# Mutating a minibinder against ribosome-binding factor A

The target is bacterial ribosome-binding factor A.

Target sequence: MSQGSRRERVADLLRSELSELLTRTVKDPGLGFVTLTRVDLTADLQHARVYYTCIGDQQACQNSAKALERAAPFLRRQIGKRLHLKRIPELRFNFDESIGHHERIQELLDGLGLSAQANQATLNDDDAE

Starting binder sequence: SAIDESAAHIRELQEQEFLLKRALRQLKRQGSSDELIREVEFYIRETKFDIRQNVAQYIVAQQ

All structures and effects on binding described here are computed rather than measured.

## Variant 1: A2->I

In the binder's first helix, A2 rests against the target's F33. What happens with the larger, branched isoleucine here?

Result: The mutation is predicted to impair binding, and the parent sequence stays. No reliable placement of the binder emerges, so crowding against the F33 ring is only a possible explanation.

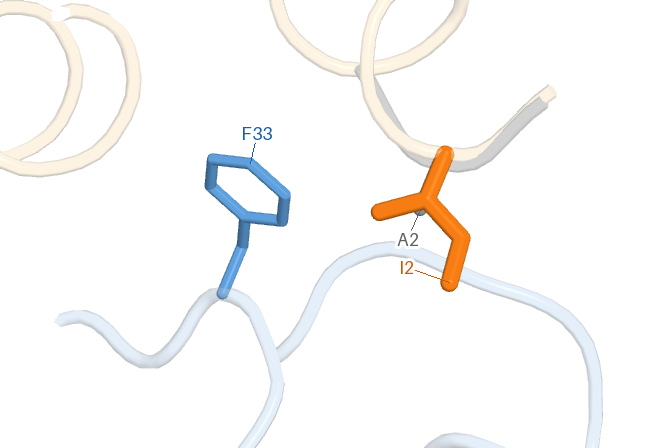
A2->I overlaid on the parent pose near target F33, with the old side chain gray, the new one orange and target residues blue. In every panel, a dashed line is a polar contact in that particular model; some don't hold up in repeat predictions, and the text doesn't count them.

## Variant 2: L19->F

L19, in the binder's first helix, touches the target's L109 and L114. How does an aromatic ring fare among these leucines?

Result: It is expected to hurt, so L19 stays. The new contacts are uncertain; a rigid, flat ring may fit this patch less well than leucine does.

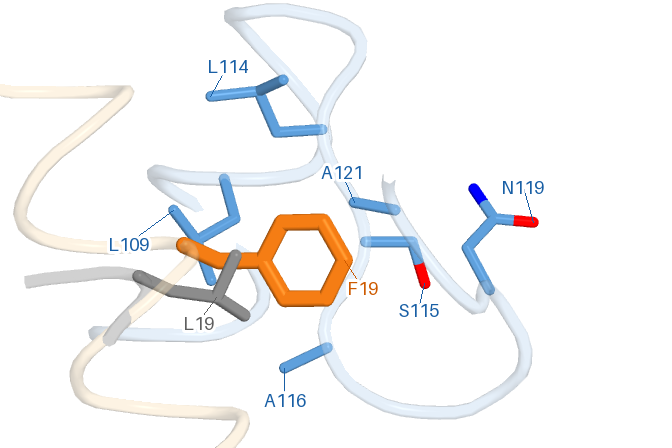
L19->F with nearby target residues, including L109 and L114.

## Variant 3: Q53->T

On the binder's second helix, Q53 lies against the target's S19 and T35. What does the shorter threonine do?

Result: Q53->T is predicted to improve binding and joins the parent sequence. T53 forms a hydrogen bond to S19. Its hydroxyl probably suits this small polar partner, with less flexibility to lose than glutamine has.

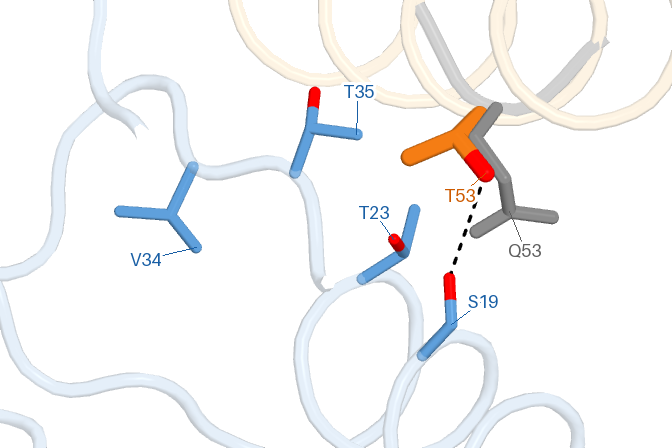
Q53->T with target S19, T23, V34 and T35.

## Variant 4: Y43->K

Y43, in the binder's second helix, sits against H101, R104 and I105 on a target helix. What is the effect of lysine here?

Result: A large loss of binding is predicted, and Y43 is retained. The variant cannot be placed with confidence. Losing the broad ring likely removes packing, and a positive charge near R104 may add to the cost.

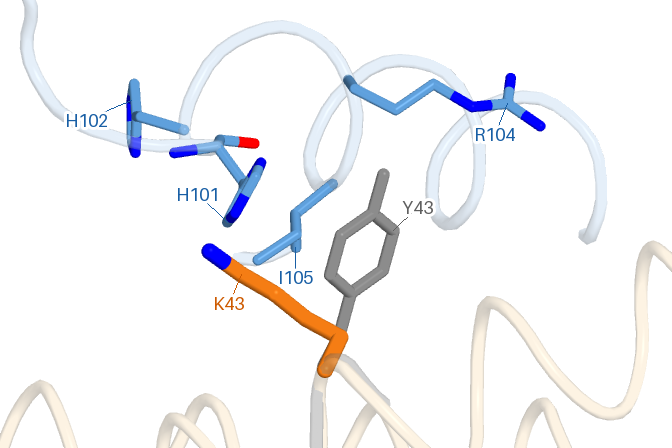
Y43->K overlaid on the parent pose, with target H101, H102, R104 and I105.

## Variant 5: S6->L

The small, polar S6 of the binder's first helix contacts the target's F33. How does leucine compare?

Result: Leucine is expected to help greatly and is carried forward alongside T53. L6 reaches both F33 and I55 in the target's loops, probably covering hydrophobic surface that serine leaves exposed.

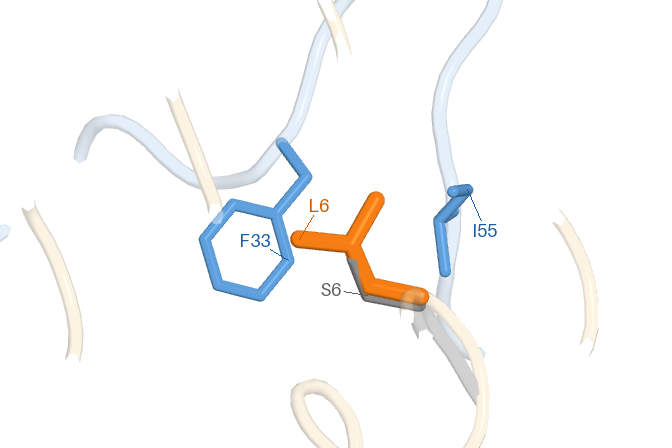
S6->L with target F33 and I55.

## Variant 6: E46->Q

E46, on the binder's second helix, forms a salt bridge with the target's R15. What follows from glutamine, similar in shape but neutral?

Result: This mutation is predicted to impair binding severely and is dropped. Q46 still makes a hydrogen bond to R15, which suggests that the negative charge is what counts here.

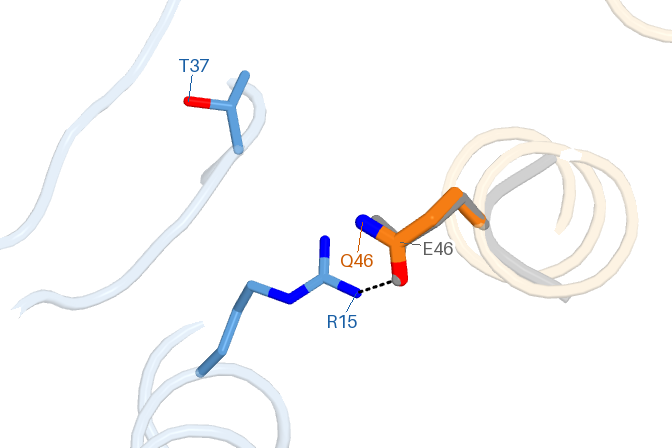
E46->Q with target R15 and T37.

## Variant 7: Q16->N

Q16 in the binder's first helix leans on the target's I105. What if its amide side chain is shortened by one carbon?

Result: The change is expected to hurt, leaving the parent sequence as it is. N16 keeps the I105 contact and adds a hydrogen bond to target Q106, while binder E46 gains contact with target H101. These gains do not explain the outcome.

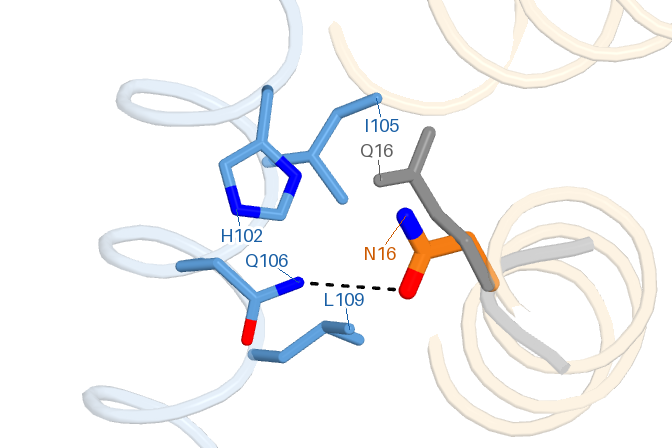
Q16->N with target H102, I105, Q106 and L109.

## Variant 8: F49->M

In the parent sequence, F49 of the second helix lies over the target's R15 and S16. How does methionine, hydrophobic but flexible, fare in its place?

Result: Methionine is predicted to impair binding greatly, so F49 remains. There is no dependable structure to inspect, but a flat ring plausibly covers the arginine side chain better than a thin, mobile chain can.

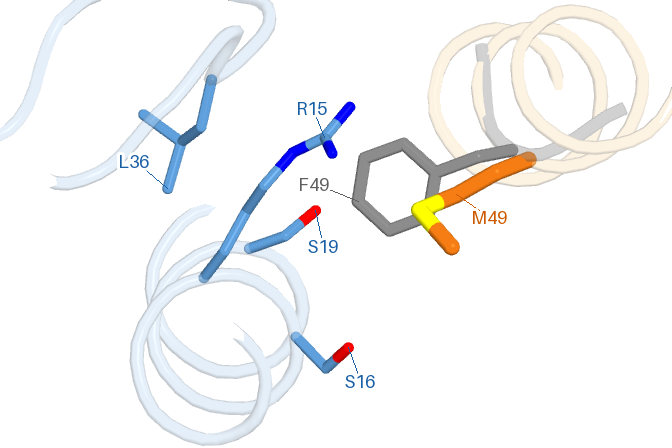
F49->M overlaid on the parent pose, with target R15, S16, S19 and L36.

## Variant 9: E39->A

The binder's E39, in the second helix, makes a salt bridge to the target's R104. What does trimming it to alanine do?

Result: The mutation is expected to hurt badly and is set aside. The binder's position becomes uncertain. Alanine cannot pair with R104, and losing that attraction is the likely cause.

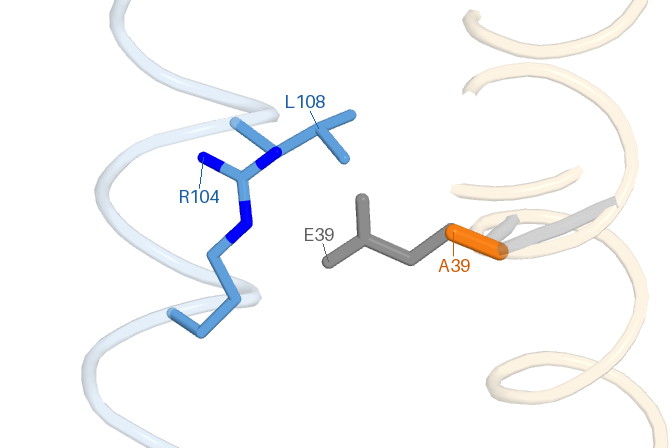
E39->A overlaid on the parent pose, with target R104 and L108.

## Variant 10: Y43->E

Binder Y43 contacts the target's H101, I105 and positively charged R104. What happens with a negative side chain at this position?

Result: Glutamate is predicted to impair binding sharply, and tyrosine stays. No trustworthy arrangement of the complex is found. Since both lysine and glutamate fare poorly, the position probably depends on the ring's packing more than on charge.

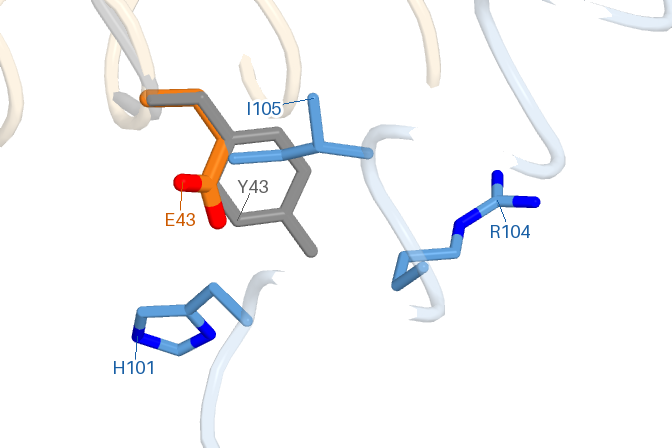
Y43->E overlaid on the parent pose, with target H101, R104 and I105.

## Variant 11: Q26->M

Q26, in the first helix of the parent sequence, touches target L112 and hydrogen-bonds to its backbone. What is the effect of the nonpolar methionine?

Result: Predicted binding is about the same, and Q26 is kept. M26 gives up the hydrogen bond but contacts both L112 and L114 of the target, so the loss and gain may cancel.

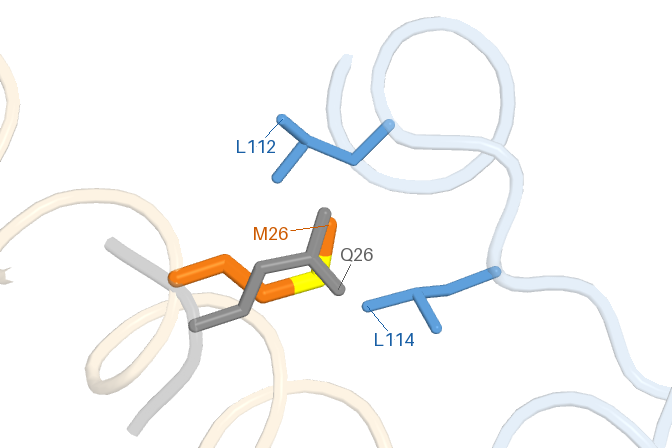
Q26->M with target L112 and L114.

## Variant 12: A61->L

Near the end of the binder's second helix, A61 meets the target's F33. What does leucine do on this side of the ring?

Result: Here leucine is expected to hurt greatly, and it is not adopted. The variant has no reliable bound position. Space may be tighter at position 61 than at position 6, although both face F33.

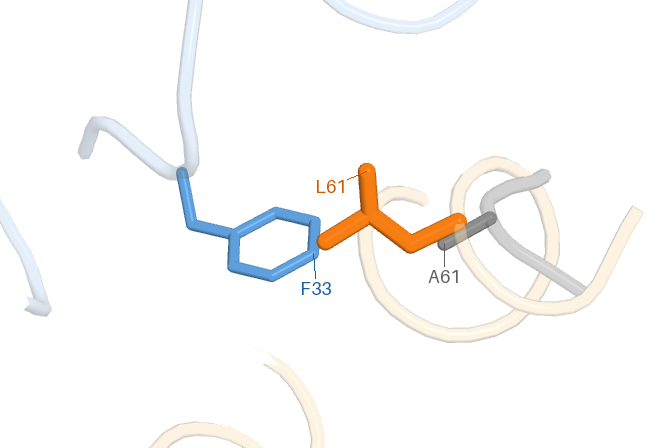
A61->L overlaid on the parent pose, with target F33.

## Variant 13: E15->S

E15 on the binder's first helix only grazes the target's N119. What follows from a small, neutral serine?

Result: Binding is predicted to be essentially unchanged, and the parent sequence keeps E15. S15 makes no lasting contact with the target, consistent with a peripheral position that contributes little.

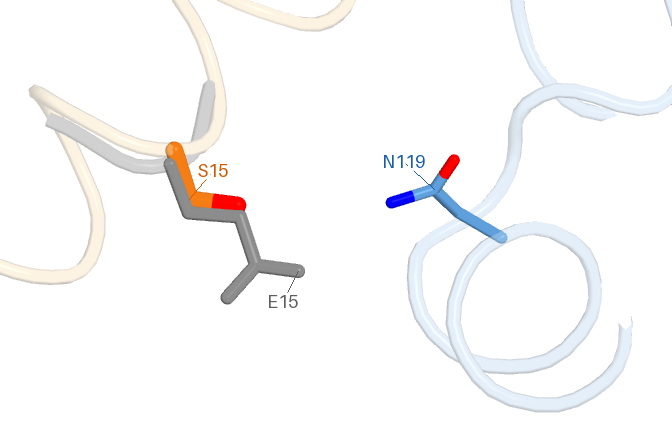
E15->S with target N119.

## Variant 14: R22->W

In the parent sequence, R22 of the first helix lies against target L114 and hydrogen-bonds to target N119. How does tryptophan compare?

Result: R22->W is predicted to impair binding heavily and is discarded. Its contacts cannot be read with confidence, but the wide, rigid indole may be too bulky for the space beside L114.

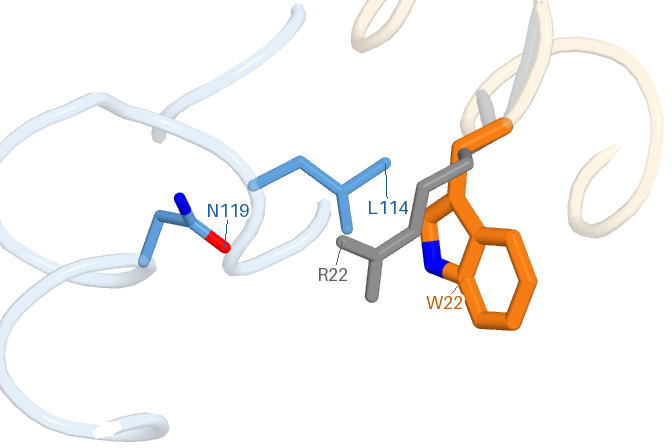
R22->W overlaid on the parent pose, with target L114 and N119.

## Variant 15: R22->I

Binder R22 again starts with its contact to target L114 and its hydrogen bond to target N119. What happens with isoleucine?

Result: Little difference in binding is expected, and R22 stays. I22 keeps the L114 contact without the hydrogen bond. Arginine's charge and bond thus appear dispensable, pointing to size or shape as tryptophan's problem.

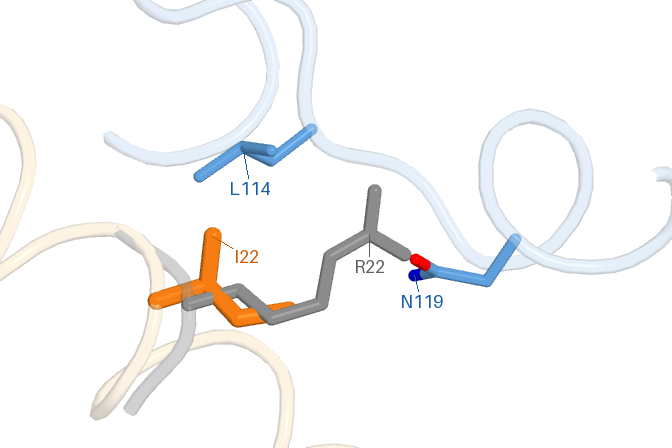
R22->I with target L114 and N119.

## Variant 16: Q16->E

Binder Q16 contacts the target's I105. What if the side chain keeps its length but takes on a negative charge?

Result: The mutation is predicted to impair binding, so glutamine remains. E16 still touches I105, and binder L19 gains contact with target A116. The contacts offer no clear cause, though holding a charge beside hydrophobic I105 may be costly.

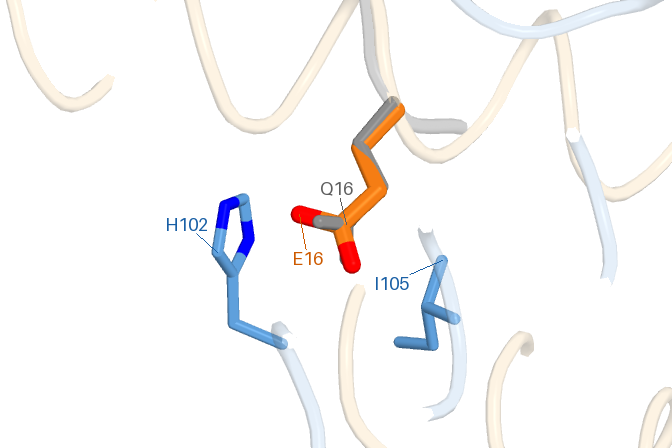
Q16->E with target H102 and I105.

## Variant 17: D50->F

D50, in the binder's second helix, makes only glancing contact with the target's R15 and T35. What does a large aromatic side chain do here?

Result: Phenylalanine is expected to help and enters the parent sequence. F50 lies against T35 and T37 on a target strand, while binder T53 loses its hydrogen bond to target S19. Covering the threonines, whose methyl groups offer nonpolar surface, apparently outweighs that loss.

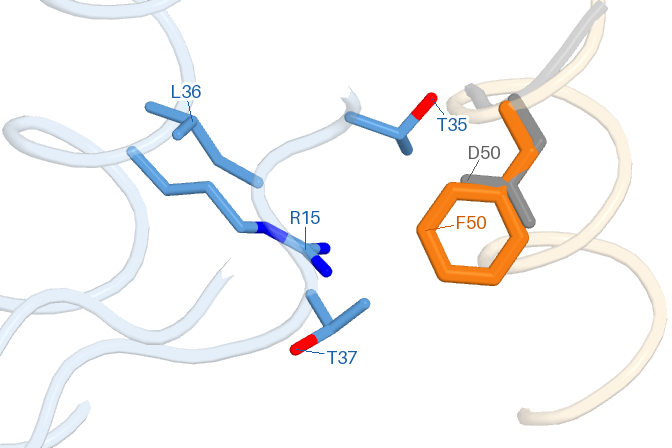
D50->F with target R15, T35, L36 and T37.

## Variant 18: F49->Q

Binder F49, now next to F50, rests on the target's R15 and S16. How does the polar glutamine fare there?

Result: It is predicted to impair binding greatly, and F49 is retained. Q49 holds no stable contact with the target, and the binder shifts. Binder E46 gains a hydrogen bond to target H101, but binder I3 leaves target F33, and binder E5 loses both target I55 and its hydrogen bond to the target's G56 backbone. Together with the methionine result, this suggests that the ring helps seat the whole binder.

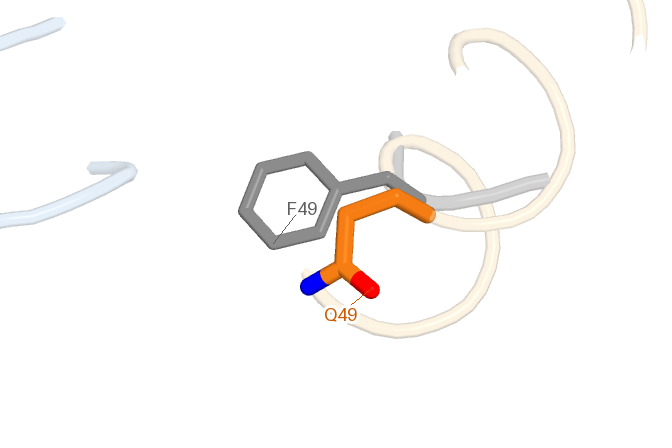
F49->Q, with the parent binder overlaid on the variant's pose.

## The final design

The best design combines Q53->T, S6->L and D50->F. It is predicted to bind far better than the starting sequence, and its interface is modelled with confidence.

Final binder sequence: SAIDELAAHIRELQEQEFLLKRALRQLKRQGSSDELIREVEFYIRETKFFIRTNVAQYIVAQQ

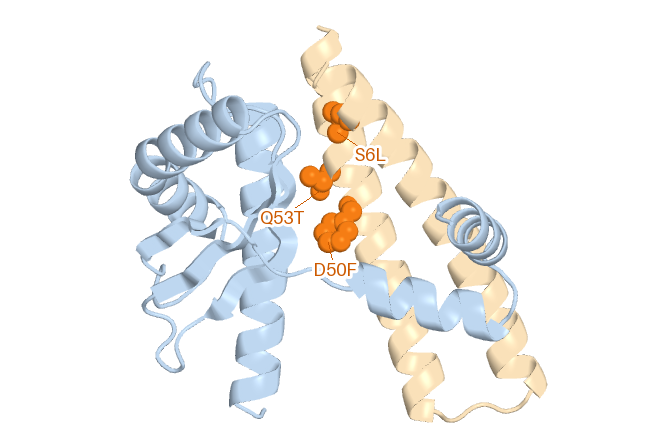
The final complex, with the target pale blue, the binder pale orange and the side chains that differ from the start as orange spheres.

## What this target wants from a binder

The predictions favor aromatic rings and acidic side chains along the binder's second helix. Binder Y43 covers target H101, R104 and I105, binder F49 covers target R15 and S16, and binder F50 covers target T35 and T37. The binder's E39 and E46 pair with the target's R104 and R15, so each of these arginines meets both a ring and a negative charge. Every tested replacement at binder positions 39, 43, 46 and 49 carries a large predicted cost.

Around the target's F33, the favored size depends on position: leucine at binder position 6, but alanine at 2 and 61. In the final model, L6 keeps its contact with F33, though no longer with target I55. Threonine is favored over glutamine at binder position 53, but that comparison precedes F50, and its hydrogen bond is absent from the final design.

Along the rest of the binder's first helix, the predictions favor Q16 against target I105 and L19 against target L109. Binder positions 15, 22 and 26 tolerate serine, isoleucine and methionine, respectively, without clear gain. The computed results argue against removing the salt-bridge charges, replacing the rings at 43 and 49, shortening Q16 or making it acidic, and introducing bulkier side chains at 2, 19, 22 or 61.